Sequence changes in a nanobody against the NrdI protein of Bacillales

A single arginine gives this site its character: it projects from a helix of the target, carrying a positive charge into a neighborhood of proline, leucine and isoleucine. A binder here must satisfy that charge and cover the greasy surface around it. The target is NrdI from Bacillales, a small flavin-binding protein that works with ribonucleotide reductase. The binder is a nanobody, a single antibody domain that reaches its target mainly through three loops, CDR1 to CDR3. No structure or outcome below was measured; all came from a structure prediction model.

Target sequence: MFIVFDSKTGNVRRFVQKLGLPEHNLIELKAGLKVYEPFILLTYTTGMGQVPQTTLDFLKANHTNLYAVVSSGNKNWGQNFALSANKISNMYGVPILHKFEMSGMPEDVEIVRERVQNISYETHRIKQRSDTA
Starting nanobody sequence: QVQLVESGGGLVQAGASLRLSCAASGSTDILSFGVFGWYRQAPGKQRELVAAIFTGGRFINYADSVKGRFTISRDRAKNMVYLQMNSLKPEDTAVYYCNFVDLYARGGKESWGQGTQVTVSS

This is the structural model for those sequences.
Amino acid sequence: MFIVFDSKTGNVRRFVQKLGLPEHNLIELKAGLKVYEPFILLTYTTGMGQVPQTTLDFLKANHTNLYAVVSSGNKNWGQNFALSANKISNMYGVPILHKFEMSGMPEDVEIVRERVQNISYETHRIKQRSDTA
Amino acid sequence: QVQLVESGGGLVQAGASLRLSCAASGSTDILSFGVFGWYRQAPGKQRELVAAIFTGGRFINYADSVKGRFTISRDRAKNMVYLQMNSLKPEDTAVYYCNFVDLYARGGKESWGQGTQVTVSS
């Protein structure tokens, strides 16, 4: 399972590094990036609960392979905490796996790692069952 | 928790079609992140995967024995999952089960329906 991440201040990048996933599955978002494989998006929230413009532009071209979203936020924003995930979920009909503050606590890392692994494990198990039937 | 109810089974002649339905009920959040599957079990045989569909993307998988004949689909708004079964063969005779794997849960928590009988006579 690929992880596409968007990071401005390094919080999301540090979180992604803590996940302990293979480097070849991690893709930092850059202008013009195209992803032809299923992916989970990790992004941040800007301003008054807004999706980063770099994230919006990427998803316009790549949303058909988006499986789920995770967002960083700051709880000092109250109701605007990590709202970019909600907006992306509403735009593209995908689940929110988790929201975390700043670069995330160990609990946040464990939750996201587990849910990413659940997708990978289940898809692999289904392919194996299909091939051996 | 998640409850699954299958319907649409019956007795048909070889070459006929049937459409199975699975009505899912439970938390809207849980049902938004998982894998729906159709499994079948013939008498004296192990339960086998028929088809699977991921709720958050375009992952669809079929057993080799049903490719080109069966189609899995989902109505997200109604929390319904369907199995369109065309060109039915006697070998397709089985109890068909709907399955859901909750991907929010540690290790992936499965839920199963009670099953619906499909019988294909020659």

Residues are numbered sequentially along each chain. The arginine is Arg115 of the target. In the starting model, the binder's Phe33 (CDR1) and Tyr104 (CDR3) lay against it, with the target's Pro95 and Leu97 beside Phe33. Leu103 (CDR3) covered the target's Asn118, Ile119 and Glu122, while Phe54 and Phe59 (CDR2) met the target's Tyr67. Two salt bridges flanked the site, from the binder's Arg106 to the target's Glu114 and from the binder's Glu110 to the target's Arg125. Each trial below was compared with the best design so far.

Trial 1 tested G108L. Gly108, near the end of CDR3, made only slight contact with the target's Asn118. With G108L in place, binding was predicted to stay about level, and the starting design was retained. Leu108 lay against the target's Asn118 and Tyr121, and the binder's Glu110 added a salt bridge to the target's Arg129. The extra contacts brought no clear predicted gain, perhaps because a greasy side chain earns little beside a polar asparagine.

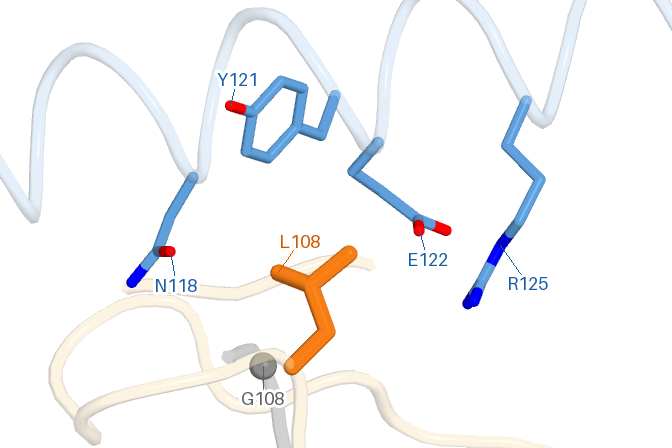
Close-up of G108L, with the old side chain in gray, the new one in orange and the target's Asn118, Tyr121, Glu122 and Arg125 in blue. These views use one predicted model apiece and draw its polar contacts as dashes; the text goes by what most predictions agree on, which may be fewer bonds.

Trial 2 tested Y104F/G108A, again on the starting design. The side chain of Tyr104 hydrogen-bonded to the backbone of the target's Ile96 and packed against Arg115; Gly108 was still only grazing Asn118. The pair was worth a look because it did not noticeably move predicted binding to the target, and the starting design stood. Phe104 lost the hydrogen bond but touched Leu97 as well as Arg115, while Ala108 added nothing visible. Keeping an aromatic ring probably offset the lost hydroxyl, although the two substitutions were not separated.

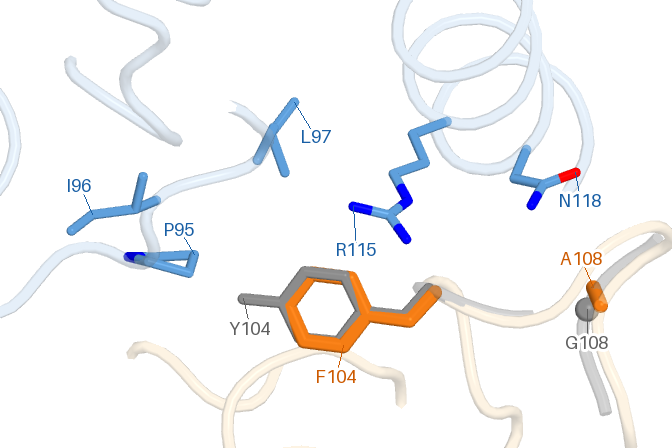
Close-up of Y104F/G108A, with the target's Pro95, Ile96, Leu97, Arg115 and Asn118.

Trial 3 tested Y104L, replacing the same tyrosine, with its hydrogen bond to Ile96 and its packing on Arg115, by a branched aliphatic residue. Taken on its own, Y104L appeared to disfavor binding in the prediction, and it was not carried forward. Leu104 still packed against Arg115, but the hydrogen bond was gone. Since phenylalanine had also lacked that bond, the missing aromatic ring is the likelier reason for the decline: a flat ring suits the side chain of an arginine better than leucine does.

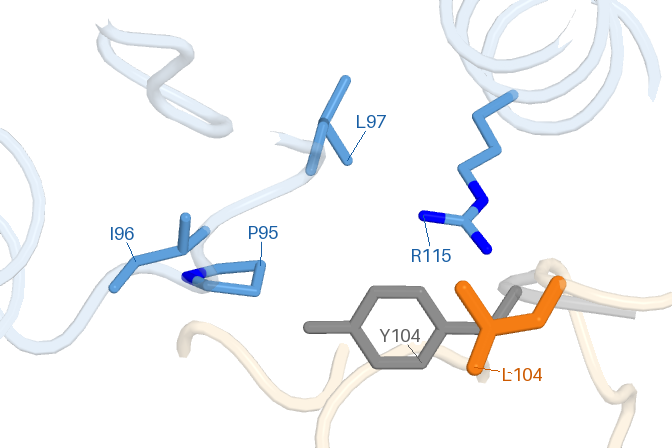
Close-up of Y104L, with the target's Pro95, Ile96, Leu97 and Arg115.

Trial 4 tested L103K. Leu103, in the middle of CDR3, packed against the target's Asn118, Ile119 and Glu122, and its backbone hydrogen-bonded to Asn118. Entry — L103K, binder against the target: a large predicted regression from the best design so far, which remained the starting one. The model did not settle on a reliable placement for the variant, so its contacts cannot be described. A plausible reason is that lysine's charge is costly to bury beside Ile119, even with Glu122 close by.

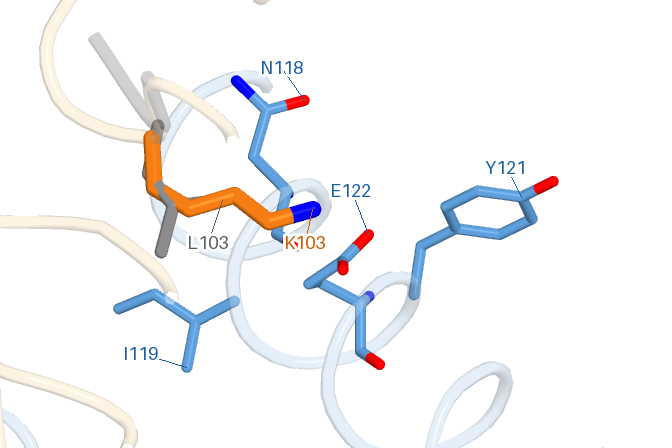
Close-up of L103K, the variant laid onto the earlier design's pose, with the target's Asn118, Ile119, Tyr121 and Glu122.

Trial 5 tested F54N. Phe54, in CDR2, packed against the target's Tyr67. With F54N in place, binding was predicted to rise, and the variant became the best design so far. Asn54 still touched Tyr67. Nearby, Phe59 gained contacts with the target's Pro38, Asn65 and Leu66 but left Thr123 and Ile126, and Asn61 lost its hydrogen bond to Ser130. The smaller side chain may have left room for Phe59 to resettle, though the contacts do not prove it.

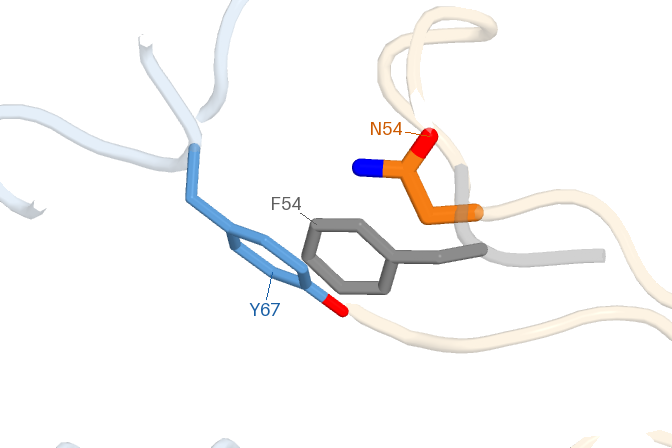
Close-up of F54N, with the target's Tyr67.

Trial 6 tested R106P on the Asn54 design. Arg106, in CDR3, packed against the target's Glu114 and formed a salt bridge with it. R106P was worth a look because it left predicted binding to the target about where it had been; the Asn54 design was kept. Pro106 still packed on Glu114, but without a charge it could not form the salt bridge. That bridge probably contributed little in this setting, as salt bridges near solvent often do.

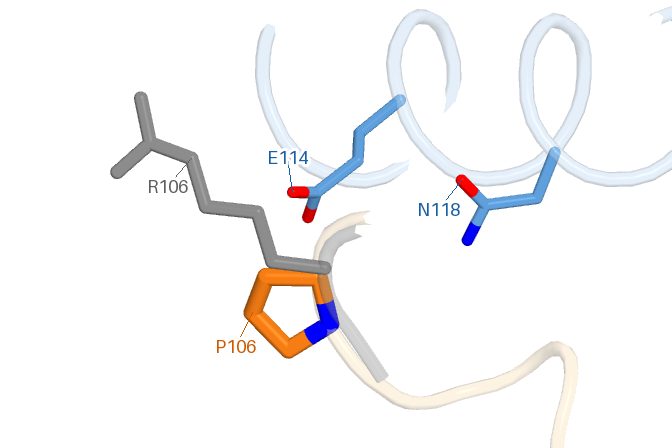
Close-up of R106P, with the target's Glu114 and Asn118.

Trial 7 tested Y104W, returning to the tyrosine that hydrogen-bonded to the backbone of Ile96 and packed on Arg115. Taken on its own, Y104W appeared to favor binding in the prediction, and it was carried forward alongside Asn54. Trp104 gave up the bond to Ile96 and packed on both Leu97 and Arg115. Phenylalanine had reached the same two residues without a gain, so the larger aromatic surface of tryptophan is the more likely source of the improvement.

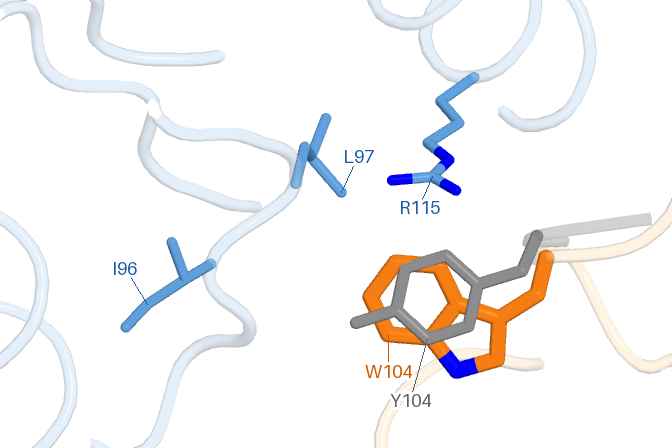
Close-up of Y104W, with the target's Ile96, Leu97 and Arg115.

Trial 8 tested F59W. By this stage Phe59, in CDR2, packed against the target's Pro38, Asn65, Leu66 and Tyr67. Entry — F59W, binder against the target: no clear predicted change from the best design so far, which kept its phenylalanine. Trp59 held on to Pro38 and Tyr67, left Asn65 and Leu66, and picked up Thr123 and Ile126. Both side chains are large and aromatic, and the exchange of one set of neighbors for another seems to have balanced out.

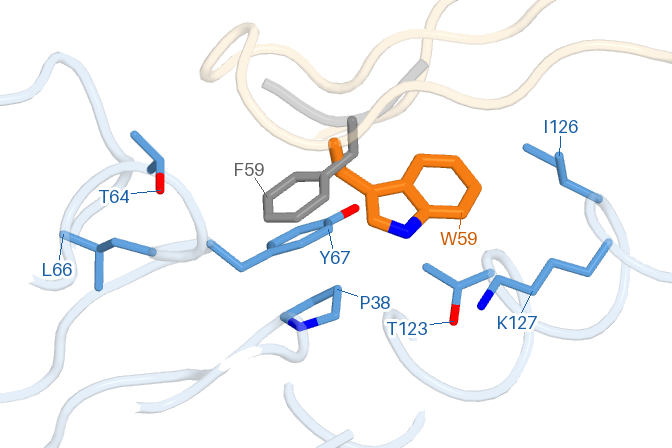
Close-up of F59W, with the target's Pro38, Thr64, Leu66, Tyr67, Thr123, Ile126 and Lys127.

Trial 9 tested R58K/F59Y, two neighbors in CDR2. The side chain of Arg58 hydrogen-bonded to the backbone of the target's His63 and Tyr92 and packed on Thr64 and Tyr92; Phe59 had the contacts just described. With R58K/F59Y in place, binding was predicted to fall sharply, and the pair was dropped. Lys58 kept the bond to His63 but lost the one to Tyr92, and Tyr59 shifted to Thr123 and Ile126. Lysine keeps the charge but may not span both partners as arginine does; the share owed to F59Y is unknown.

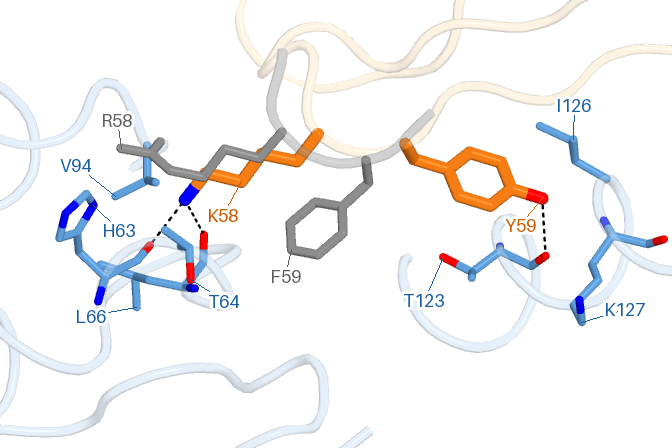
Close-up of R58K/F59Y, with the target's His63, Thr64, Leu66, Val94, Thr123, Ile126 and Lys127.

Trial 10 tested R58P, changing only the arginine that bonded to the backbone of His63 and Tyr92. R58P was worth a look because it strongly impaired predicted binding to the target, and the best design so far was unchanged. Pro58 packed on Pro38 and Asn65, and Phe59 moved from Pro38, Asn65 and Leu66 to Thr123, Ile126 and Lys127. Proline's side chain cannot hydrogen-bond, so the loss of both polar links is a reasonable explanation.

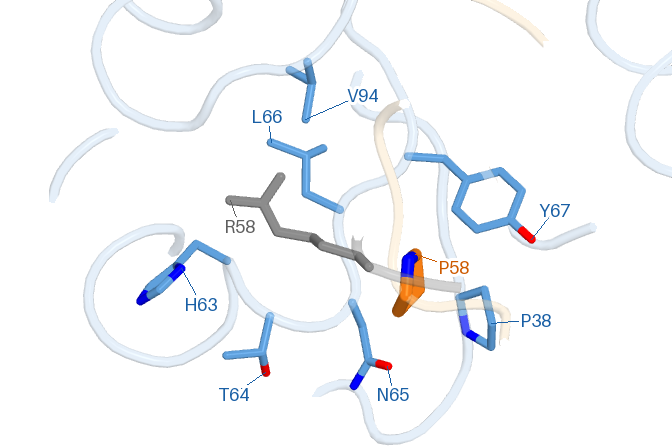
Close-up of R58P, with the target's Pro38, His63, Thr64, Asn65, Leu66, Tyr67 and Val94.

Trial 11 tested A52L/R58S. Ala52, in CDR2, packed against the target's Ile126, and Arg58 made its usual bonds to His63 and Tyr92. Taken as a pair, the substitutions appeared to disfavor binding strongly in the prediction, and neither was kept. The model gave no dependable placement, so new contacts cannot be reported. Serine is much shorter than arginine and uncharged, which may account for part of the loss, but the effect of the bulkier Leu52 was not isolated.

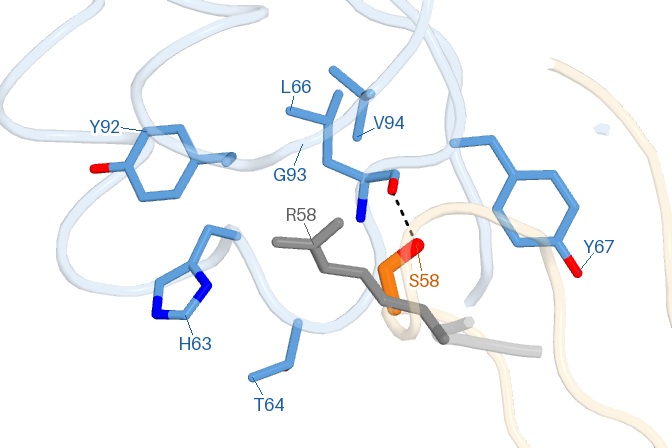
Close-up of R58S, with the target's His63, Thr64, Leu66, Tyr67, Tyr92, Gly93 and Val94.

Trial 12 tested R58L, once more replacing only the arginine bonded to His63 and Tyr92. Entry — R58L, binder against the target: a large predicted regression from the best design so far, which kept Arg58. Leu58 packed on Pro38, Asn65 and Tyr67. Asn54 gained a hydrogen bond to Tyr67, and Trp104 a contact with Pro95. These additions did not compensate, probably because leucine, like proline, cannot replace the arginine's polar bonds.

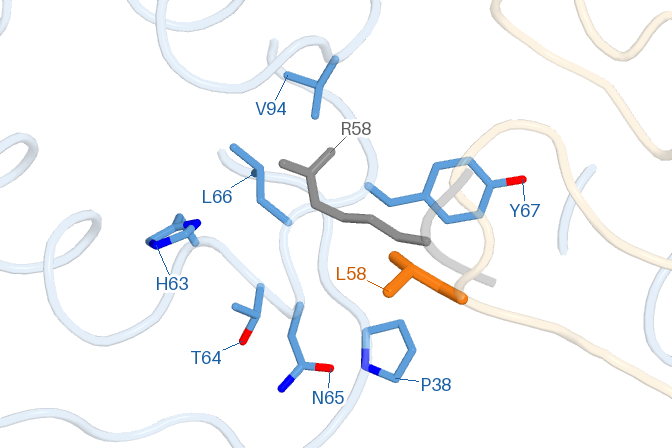
Close-up of R58L, with the target's Pro38, His63, Thr64, Asn65, Leu66, Tyr67 and Val94.

Trial 13 tested F33L/G108L. Phe33, in CDR1, packed on the target's Tyr67, Pro95, Leu97, Arg115 and Ile119; Gly108 grazed Asn118. With F33L/G108L in place, binding was predicted to rise, and both substitutions were carried forward. Leu33 kept Pro95, Leu97 and Arg115, and Leu108 packed on Asn118 and Tyr121. Arg58 gained a hydrogen bond to the side chain of His63, and Trp104 a backbone bond to Arg115. A smaller greasy residue may suit position 33, but this trial could not divide the credit.

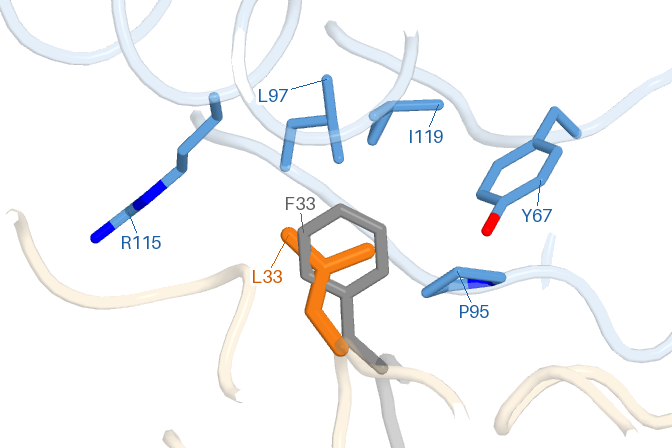
Close-up of F33L, with the target's Tyr67, Pro95, Leu97, Arg115 and Ile119.

Trial 14 tested L33A/A105E on that new design. Leu33 packed on Pro95, Leu97 and Arg115, and the backbone of Ala105, in CDR3, hydrogen-bonded to Asn118. The pair was worth a look because it impaired predicted binding to the target, and it was set aside. Ala33 reached only Pro95, Glu105 held no steady contact, and Trp104 lost its backbone bond to Arg115. Alanine is probably too small to cover the greasy patch, though the contribution of A105E remains unresolved.

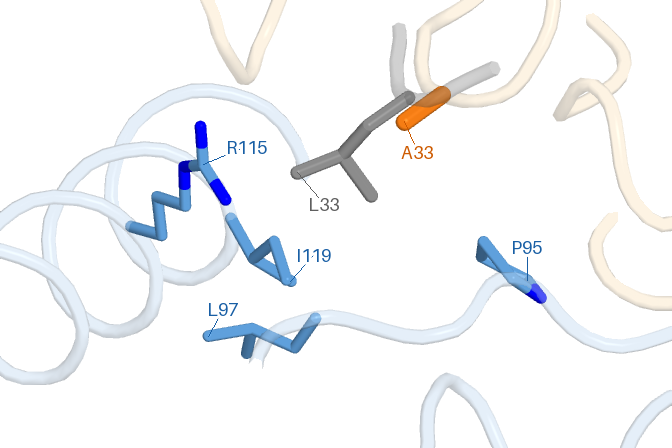
Close-up of L33A, with the target's Pro95, Leu97, Arg115 and Ile119.

Trial 15 tested G56N. Gly56, in CDR2, lay close to the target's Gly93 and Pro95 with little real contact. Taken on its own, G56N appeared to disfavor binding in the prediction, and glycine was kept. Asn56 packed on Gly93 and hydrogen-bonded to its backbone, yet Asn54 lost Tyr67, and Leu103 and Ala105 both lost their backbone bonds to Asn118. The added bulk may have shifted the binder enough to cost more than the new bond returned.

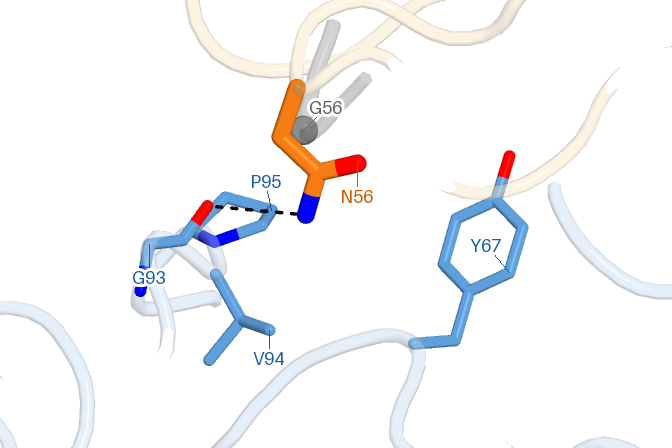
Close-up of G56N, with the target's Tyr67, Gly93, Val94 and Pro95.

Trial 16 tested G56L/R106L. Gly56 was in the same spare position, and Arg106 now formed salt bridges with both Glu110 and Glu114 of the target. Entry — G56L/R106L, binder against the target: a predicted regression from the best design so far, which was left as it was. Leu56 packed on Val94 and Pro95, while Leu106 touched Glu114 without any salt bridge. Leu33 lost Arg115, and Asn54 lost Tyr67. Bulk at position 56 and lost charge at 106 could each have contributed.

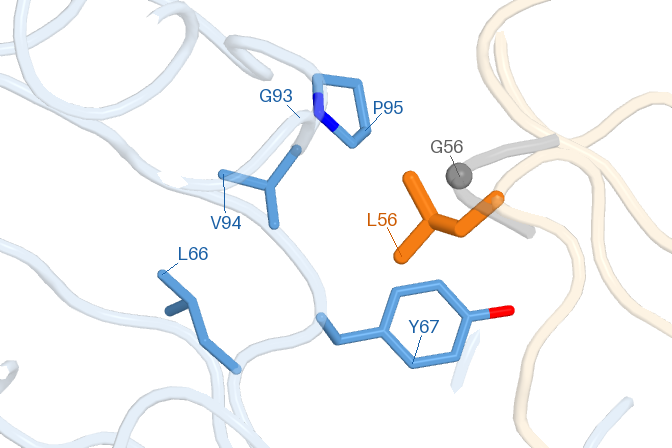
Close-up of G56L, with the target's Leu66, Tyr67, Gly93, Val94 and Pro95.

Trial 17 tested L33F, restoring the original phenylalanine while keeping Leu108. Leu33 packed on Pro95, Leu97 and Arg115. With L33F in place, binding was predicted to fall, and leucine stayed. Phe33 kept all three contacts and added Ile119, but Ala105 lost its backbone bond to Asn118 and the binder's Ala63 left the target's Ala133. The extra ring may be too bulky for this setting. The result also indicates that F33L mattered to the gain in trial 13.

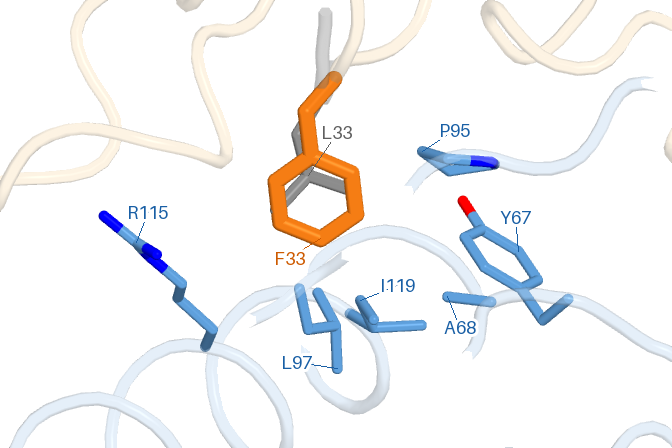
Close-up of L33F, with the target's Tyr67, Ala68, Pro95, Leu97, Arg115 and Ile119.

Trial 18 tested R58P/W104L. Arg58 bonded to the backbone of His63 and Tyr92 and to the side chain of His63; Trp104 packed on Arg115 and bonded to it through its backbone. The pair was worth a look because it strongly impaired predicted binding to the target, and it was rejected. Pro58 barely met Thr64, Leu104 kept only its packing on Arg115, and Leu33 lost Arg115. The loss of arginine's polar bonds probably weighed heavily, as it had when R58P was tried alone, but the part played by W104L was not isolated.

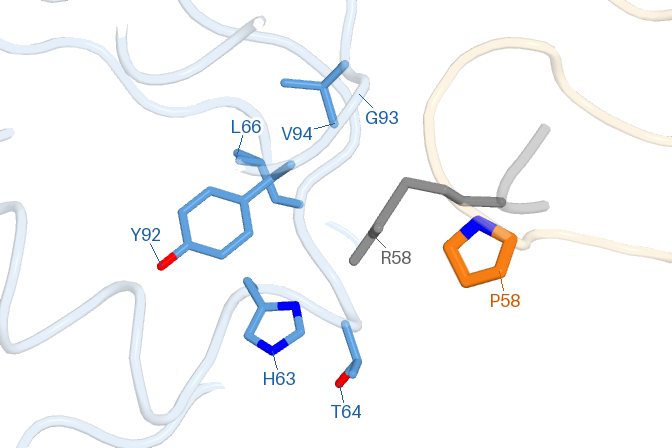
Close-up of R58P, with the target's His63, Thr64, Leu66, Tyr92, Gly93 and Val94.

The best design overall was therefore the one from trial 13, which carried F33L, F54N, Y104W and G108L. Its binding was predicted to be far better than that of the starting nanobody, and its modelled interface was a confident one.

Final nanobody sequence: QVQLVESGGGLVQAGASLRLSCAASGSTDILSLGVFGWYRQAPGKQRELVAAINTGGRFINYADSVKGRFTISRDRAKNMVYLQMNSLKPEDTAVYYCNFVDLWARGLKESWGQGTQVTVSS

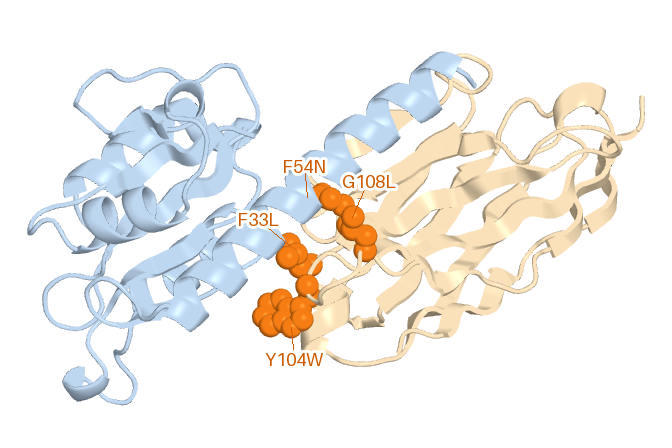
The whole final complex, with the target in pale blue, the binder in pale orange and the side chains that differ from the start as orange spheres.

Taken together, the predictions favor a binder that meets this target with a few well-placed anchors. The firmest lesson concerns position 58, where arginine bonds to the backbone of the target's His63 and Tyr92. Proline and leucine, each tried alone, were predicted to be far worse, and lysine and serine fared no better in pairs. Position 104, against Arg115, favors a large aromatic side chain: tryptophan over tyrosine, with leucine worse than either. Position 103 favors leucine against Asn118, Ile119 and Glu122, and a lysine there should be avoided.

Position 33 favors a mid-sized greasy residue beside Pro95, Leu97 and Arg115. Leucine was preferred to phenylalanine in the later design, while alanine looked poor only in company with A105E. Next to Tyr67, position 54 favors asparagine over phenylalanine. Position 59 accepts phenylalanine or tryptophan; tyrosine was seen only beside R58K, so its own effect is unknown. Position 56 is best left as glycine, since asparagine was predicted to be worse alone, and leucine was worse in a pair.

Other positions are more forgiving or less certain. Leucine at 108 was level with glycine when tried alone in the starting design, and its share in the later gain is unsettled. At 106, proline was tolerated in an earlier design, so the salt bridge to Glu114 may be dispensable, though leucine there was tested only alongside G56L. Across the site, new contacts did not guarantee a predicted gain. What the predictions favor is keeping Arg58 and the packing around Arg115 intact, and avoiding bulk or charge that disturbs them.